# A nanobody against a DUF5615 domain

The target is a DUF5615 domain-containing protein from Cytophagia. The nanobody covers a helical face of mixed greasy and polar side chains, together with a neighboring helix end and loop.

Target: MKLLLDENVDVRFKFRFENTIHEVFTVRDMEWNGIKNGKLLQLAAEKGFNAFLCVDKNLPYQQNLTTLALPVIVLNVHRNVLPSLKQLLPDLLVLLNQTLKNQVYIVG

Starting nanobody: QVQLVETGGGLVQPGGSLRLSCTASGFSIKDHAVTWYRQAPGKQRELVAVINDDGSRTNYTDSVRGRFTISRDNTKNMVYLQMNSLKPEDTAVYYCNVEMHSSWGQGTQVTVSS

Backbone model:
Amino acid sequence: MKLLLDENVDVRFKFRFENTIHEVFTVRDMEWNGIKNGKLLQLAAEKGFNAFLCVDKNLPYQQNLTTLALPVIVLNVHRNVLPSLKQLLPDLLVLLNQTLKNQVYIVG
Amino acid sequence: QVQLVETGGGLVQPGGSLRLSCTASGFSIKDHAVTWYRQAPGKQRELVAVINDDGSRTNYTDSVRGRFTISRDNTKNMVYLQMNSLKPEDTAVYYCNVEMHSSWGQGTQVTVSS
Repeated sequence: MKLLLDENVDVRFKFRFENTIHEVFTVRDMEWNGIKNGKLLQLAAEKGFNAFLCVDKNLPYQQNLTTLALPVIVLNVHRNVLPSLKQLLPDLLVLLNQTLKNQVYIVG
Repeated sequence: QVQLVETGGGLVQPGGSLRLSCTASGFSIKDHAVTWYRQAPGKQRELVAVINDDGSRTNYTDSVRGRFTISRDNTKNMVYLQMNSLKPEDTAVYYCNVEMHSSWGQGTQVTVSS
């Protein structure tokens, strides 16, 4: 899958996918910093991304959930740090092994 | 030299069991998640099971859930896959993969046939 990581996700989490079947880019890698979430998701869909990963539990409520442009995966951690994000890898990797719908998925 | 060696494959009848081992050398697995993949002829590699760095979290693809168990022994630098109630659909070459370390081993062949 081609995955877009929100700029608020610890960038070291990107490297956990290195040499996997997944390609991971951050919002910063794409130079999309400052693009609002609705437009961000639309742009990511147009560029061939398959899912958006974030840690912001409020982001889905800021979107019209019936018209999401991409699957949105919320990484539900108590602390936005690499050790906490790593604990989600088993559940996240199994989820990414599925065909995803344009809806919100909660991991954690 | 970073290396992963898969062992424990073989020919078994349907309903049989096998225990696969993955031995890492040249690095420690204790800080990394480990995934078992499998690849049947003419198919892409598919995820089978995942275990996090300390073994506290595991997950499985639906086709093996309840039949396969992933485990690890960080002191031996090893990961295991216990495969029970084997089916012909489980026939594949099985590989372990350590996150951030993409050295694929040769794999170990599992053949489930009467």

All structures and outcomes here are computed, not measured, with each effect reflecting how a prediction rates the interface. Numbering runs sequentially along each chain, without an antibody scheme. Each mutant is built on and compared with the parent, the best design so far. Edited residues belong to the binder, and the residues they touch belong to the target.

## The CDR loops around Arg16 and Pro90

Q: In CDR3, Glu99 packs and forms a salt bridge with Arg16. What does glutamate 99 to glutamine do?

A: The calculation strongly disfavors it and finds no reliable pose. Glutamine keeps the size but drops the charge, suggesting that the ion pair matters.

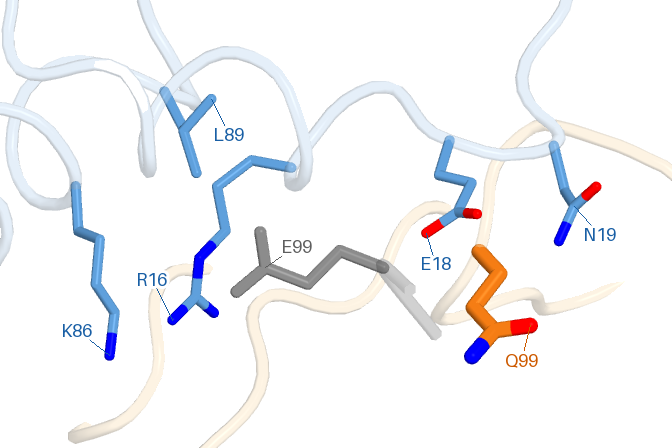
Glutamate 99 to glutamine on the parent's pose near Arg16, with the old side chain gray, the new orange and target residues blue. Here and below, any dashes link polar atoms that lie close in one sampled model; the text counts only contacts that most of the models share.

Q: Ala33 in CDR1 grazes Leu89, and Thr58 in CDR2 grazes Pro90 and Asp91. How do alanine 33 to leucine and threonine 58 to tyrosine fare?

A: The mutant is favored and becomes the parent. Leu33 packs against Leu89, Pro90 and Leu93, while Tyr58 stays peripheral and some CDR2 contacts disappear. Covering that hydrophobic patch plausibly helps, though neither edit is isolated.

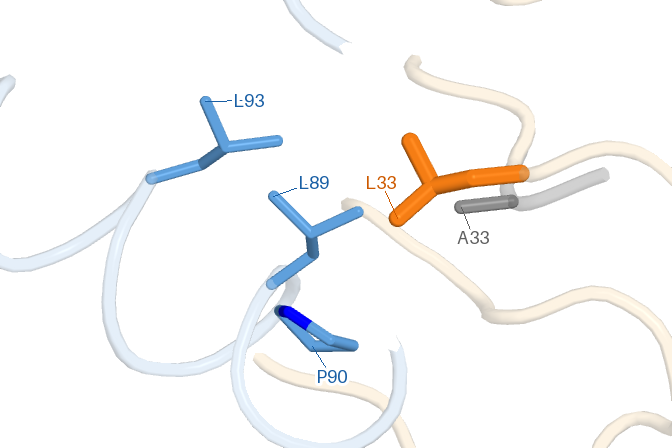
Alanine 33 to leucine beside Leu89, Pro90 and Leu93.

Q: Ser56 brushes Gln87, and Ser102 brushes Asn19. What about serine 56 to threonine with serine 102 to aspartate?

A: They are strongly disfavored, leaving the pose uncertain. Aspartate might repel the target's nearby Glu18, but either edit could be responsible.

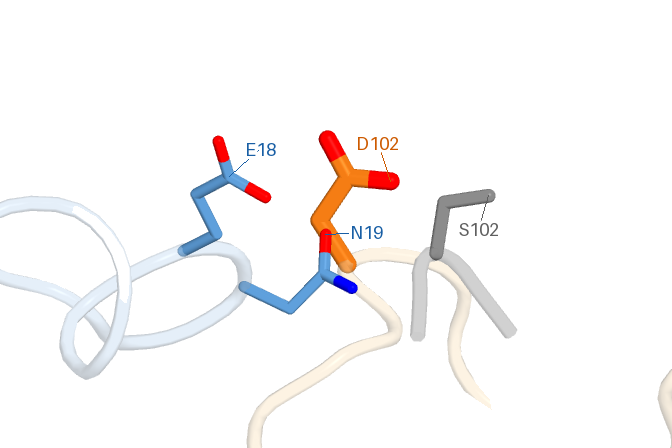
Serine 102 to aspartate on the parent's pose, near Glu18 and Asn19.

Q: Leu33 covers Leu89, Pro90 and Leu93, and Thr35 just reaches Leu93. What follows from leucine 33 to lysine with threonine 35 to tryptophan?

A: The calculation strongly disfavors the pair and cannot place the binder confidently. A charge on a greasy patch and a crowded tryptophan are both plausible costs.

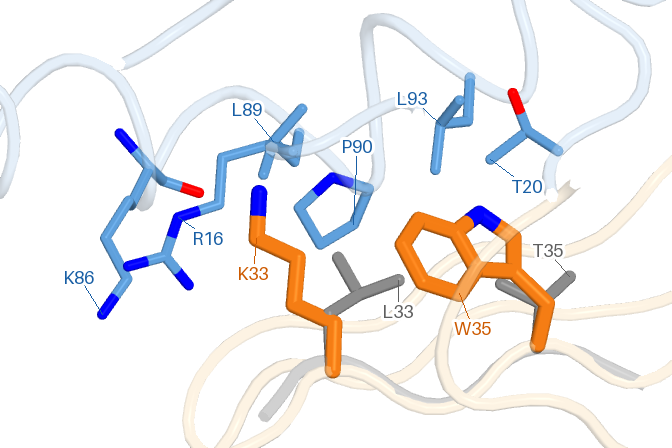
Leucine 33 to lysine and threonine 35 to tryptophan on the parent's pose, near Leu89 and Leu93.

Q: Asn59 packs on Pro90 and Val94 and hydrogen-bonds to Asp91; Met100 rests on Arg16. How do asparagine 59 to tyrosine and methionine 100 to glutamate compare?

A: This mutant is heavily disfavored, with no dependable pose. The ring may not fit asparagine's place, although glutamate could also be at fault.

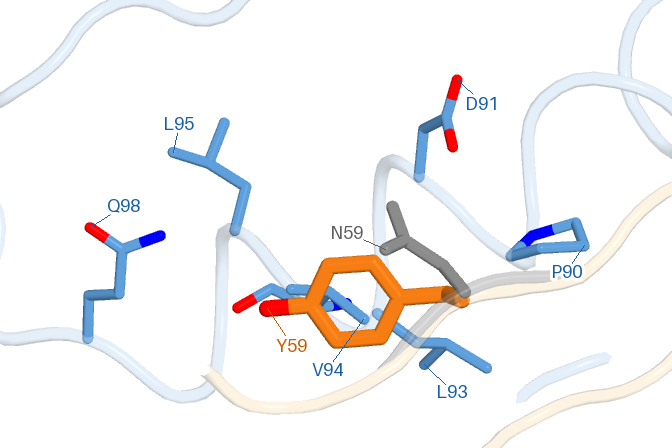
Asparagine 59 to tyrosine on the parent's pose, near Pro90, Asp91 and Val94.

## From Lys86 to the Asn19 loop

Q: Asp53 in CDR2 forms a salt bridge with Lys86. What does aspartate 53 to leucine do?

A: It is disfavored by the calculation. Leucine finds no stable partner, and the binder's Met100 leaves Arg16. The lost charge pair is the likely cause.

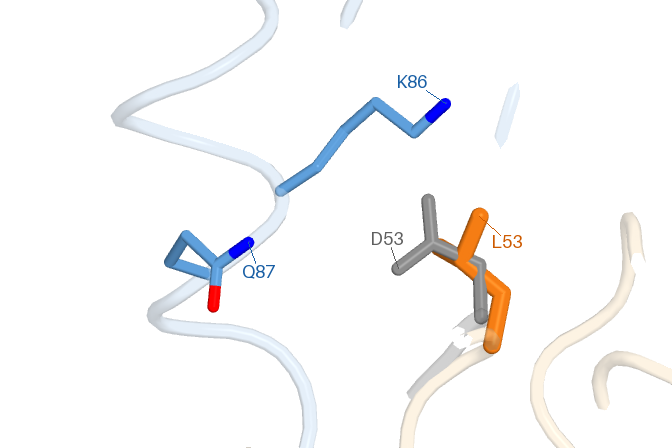
Aspartate 53 to leucine beside Lys86 and Gln87.

Q: Leu33 sits on Leu89, Pro90 and Leu93, while the backbone of His101 hydrogen-bonds to Asn19. What about leucine 33 to tryptophan with histidine 101 to threonine?

A: The pair is strongly disfavored. Thr101 keeps the backbone bond, but Trp33 packs only on Leu89, and the binder's Met100 loses Arg16. Tryptophan may be too bulky.

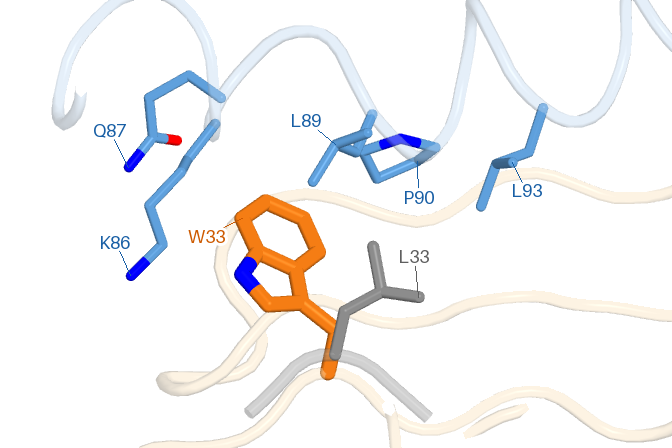
Leucine 33 to tryptophan near Leu89, Pro90 and Leu93.

Q: Leu33 has those same partners, and Tyr58 skims Pro90 and Asp91. How does leucine 33 to tryptophan fare with tyrosine 58 to threonine?

A: The calculation strongly disfavors it. Trp33 reaches Thr20, Leu89 and Leu93, Thr58 stays marginal, and the binder's Arg57 pairs with Asp91. These contacts do not explain the drop, though tryptophan is common to both mutants.

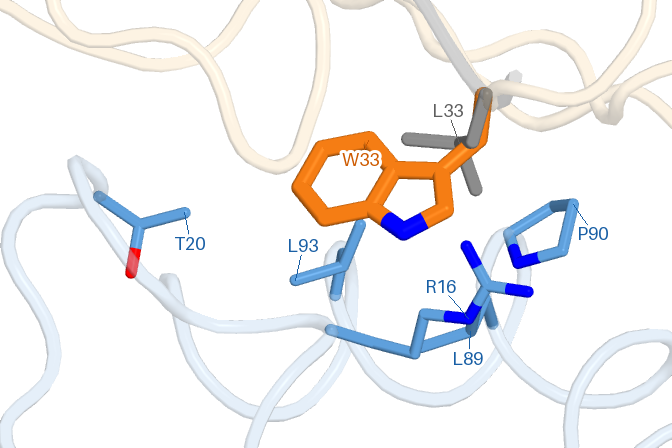
Leucine 33 to tryptophan near Thr20, Leu89 and Leu93.

Q: With Leu33 still on Leu89, Pro90 and Leu93, what does leucine 33 to tyrosine do?

A: The calculation favors it, making it the parent. Tyr33 packs on Arg16, Leu89 and Leu93 and hydrogen-bonds to the Arg16 backbone. The binder's Val50 and Asn52 regain Leu93 and Pro90, respectively. Tyrosine seems well suited to span both target segments, its ring on the leucines and its hydroxyl at the backbone.

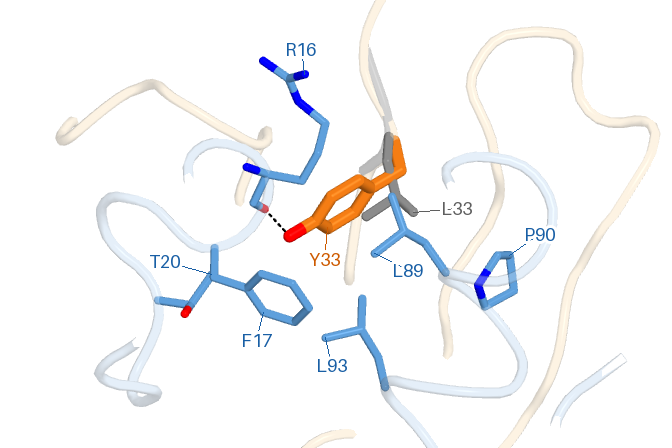
Leucine 33 to tyrosine among Arg16, Leu89 and Leu93.

Q: His32 has no lasting target contact, and Met100 lies against Arg16. What follows from histidine 32 to glycine with methionine 100 to glycine?

A: The mutant is favored and takes over as parent. Gly32 makes no steady contact either, but the Gly100 backbone hydrogen-bonds to Asn19, and the binder's Glu99 packs on Arg16. Glycine may let the loops settle closer; the credit cannot be divided.

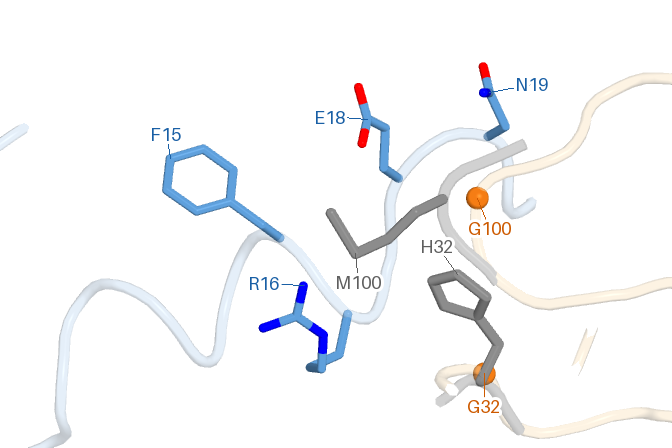
Methionine 100 to glycine and histidine 32 to glycine, with Arg16 and Asn19.

## The helix face around Gln87 and Asp91

Q: Asn52 hydrogen-bonds to Gln87 and packs on Pro90. How does asparagine 52 to phenylalanine fare?

A: It is disfavored. The ring lies on Lys86 and Gln87 but cannot replace the hydrogen bond, and the binder's Ser56 also loses its bond to Gln87. This spot apparently prefers a small polar group.

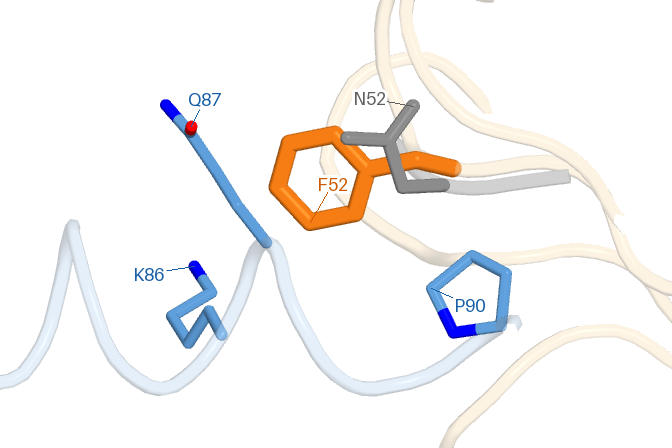
Asparagine 52 to phenylalanine near Lys86, Gln87 and Pro90.

Q: Tyr33 spans Arg16, Leu89 and Leu93, and Tyr58 grazes Pro90 and Asp91. What about tyrosine 33 to lysine with tyrosine 58 to histidine?

A: Strongly disfavored by the calculation, this mutant has no trustworthy pose. As in the earlier lysine mutant, positive charge beside leucines and an arginine is a likely problem.

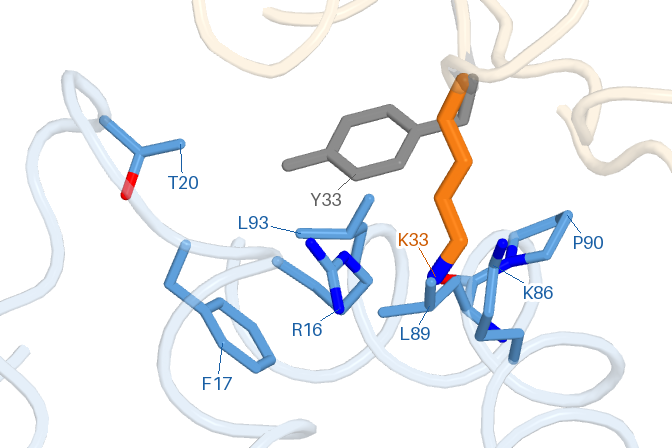
Tyrosine 33 to lysine on the parent's pose, near Arg16, Leu89 and Leu93.

Q: Asn52 bonds to Gln87 and, like Arg57, packs on Pro90. What do asparagine 52 to tryptophan and arginine 57 to histidine do?

A: They are heavily disfavored. Trp52 covers Lys86, Gln87, Leu89 and Pro90, while His57 hardly makes contact. The binder's Asp53 loses its salt bridge and its Tyr33 stops packing on Arg16, so added bulk may displace useful neighbors.

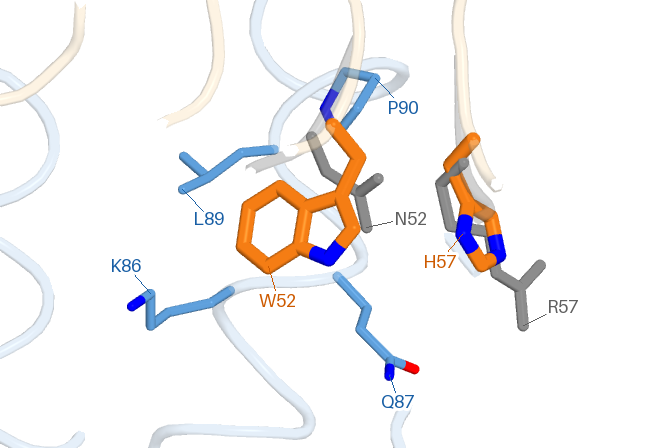
Asparagine 52 to tryptophan and arginine 57 to histidine, near Lys86, Gln87 and Pro90.

Q: Arg57 rests on Pro90; Asn59 packs on Pro90, Asp91 and Val94 and hydrogen-bonds to Asp91. How do arginine 57 to asparagine and asparagine 59 to arginine fare?

A: The calculation strongly disfavors the swap. Yet Asn57 hydrogen-bonds to Asp91 and the Gln87 backbone, and Arg59 keeps the packing and forms a salt bridge with Asp91. The contacts leave this result unexplained.

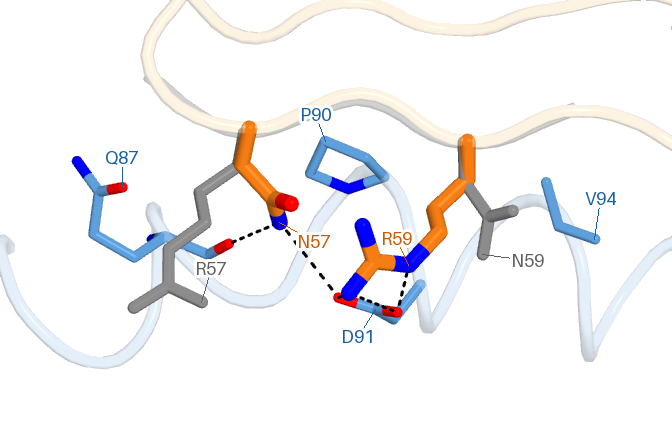
Asparagine 59 to arginine and arginine 57 to asparagine, near Gln87, Asp91 and Val94.

## CDR3 and the flanks of the interface

Q: Tyr33 links Arg16 with Leu89 and Leu93, and Gly100 bonds to Asn19. What about tyrosine 33 to leucine with glycine 100 to methionine?

A: This double reversal is strongly disfavored. Leu33 returns to Leu89, Pro90 and Leu93, and Met100 only skims Arg16, Asn19 and their neighbors. Losing both hydrogen bonds probably contributes.

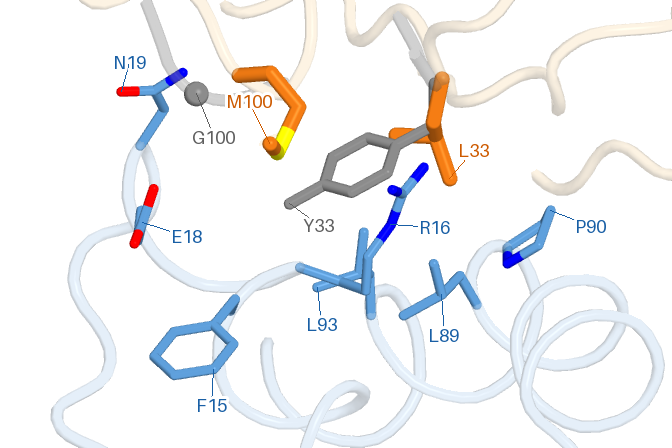
Tyrosine 33 to leucine and glycine 100 to methionine, with Arg16, Asn19 and Leu93.

Q: Tyr58 brushes Pro90 and Asp91, while Glu99 pairs with Arg16. What follows from tyrosine 58 to lysine with glutamate 99 to threonine?

A: The calculation disfavors them by a wide margin. Lys58 merely grazes Pro90, and Thr99 Arg16. The missing salt bridge is a likely cause, echoing the glutamine mutant.

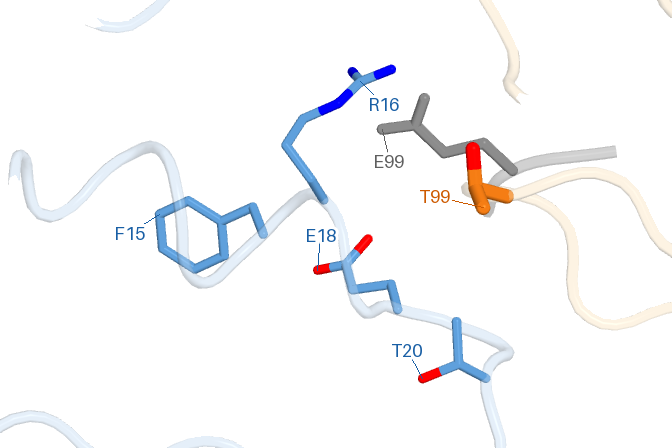
Glutamate 99 to threonine near Arg16.

Q: Arg57 packs on Pro90. What does arginine 57 to serine do?

A: It is neither favored nor disfavored, so the parent stays. Ser57 hydrogen-bonds to the Gln87 backbone, perhaps offsetting the lost packing.

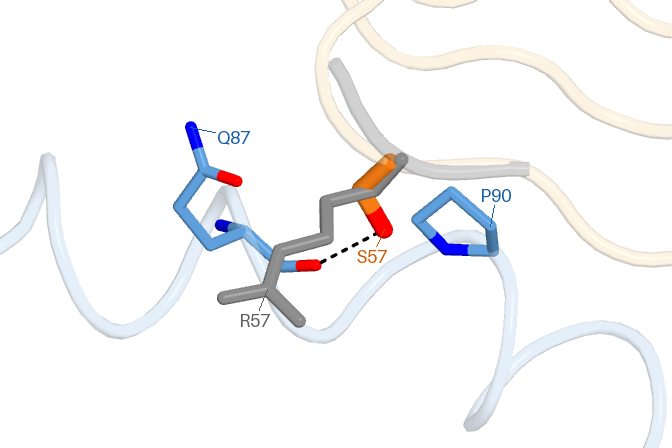
Arginine 57 to serine beside Gln87 and Pro90.

Q: Val50 packs on Pro90 and Leu93, and Asn59 contacts Pro90, Asp91 and Val94. How do valine 50 to methionine and asparagine 59 to phenylalanine fare?

A: They are strongly disfavored, and no convincing pose emerges. Both add bulk against the helix, and phenylalanine cannot hydrogen-bond to Asp91; either might matter.

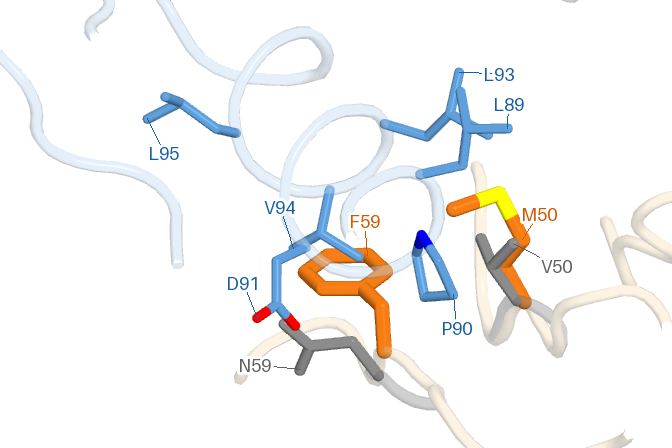
Asparagine 59 to phenylalanine and valine 50 to methionine on the parent's pose, near Pro90, Asp91 and Leu93.

Q: Glu99 pairs with Arg16, and His101 grazes Asn19. What about glutamate 99 to aspartate with histidine 101 to glutamine?

A: The calculation sees little difference, and the parent is retained. Asp99 keeps the salt bridge, and the Gln101 backbone bonds to Asn19 as the binder's Gly100 lets go. Charge seems to matter more than length at 99.

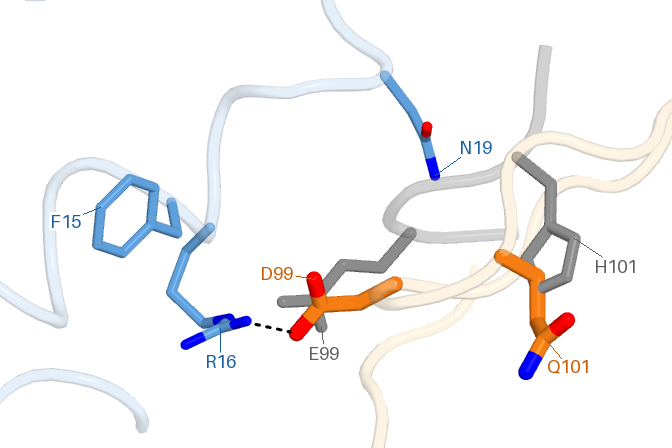
Glutamate 99 to aspartate and histidine 101 to glutamine, near Arg16 and Asn19.

## The whole interface

The best design carries Gly32, Tyr33, Tyr58 and Gly100. The calculation strongly favors it over the start and models its interface confidently.

Final nanobody: QVQLVETGGGLVQPGGSLRLSCTASGFSIKDGYVTWYRQAPGKQRELVAVINDDGSRYNYTDSVRGRFTISRDNTKNMVYLQMNSLKPEDTAVYYCNVEGHSSWGQGTQVTVSS

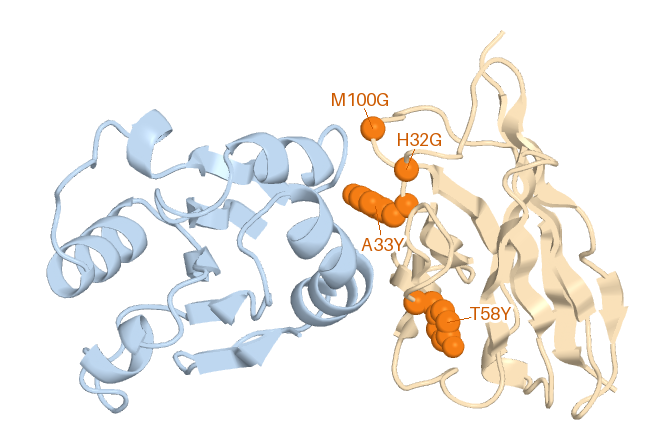
The final complex, with the target pale blue, the binder pale orange and side chains that differ from the start as orange spheres.

The predictions favor tyrosine at binder position 33, joining the target's Leu89 and Leu93 to Arg16. They favor acids at 99 and 53, facing Arg16 and Lys86, and asparagines at 52 and 59, hydrogen-bonding to Gln87 and Asp91. The binder's Val50 and framework Leu47 supply hydrophobic packing on Leu93. Glycine at 100, introduced together with glycine at 32, offers its backbone to Asn19, while position 57 accepts arginine or serine.

The predictions argue against removing either acid or putting a large aromatic ring at 52. Lysine or tryptophan at 33 and larger residues at 59 also look best avoided, though these appear only alongside other edits.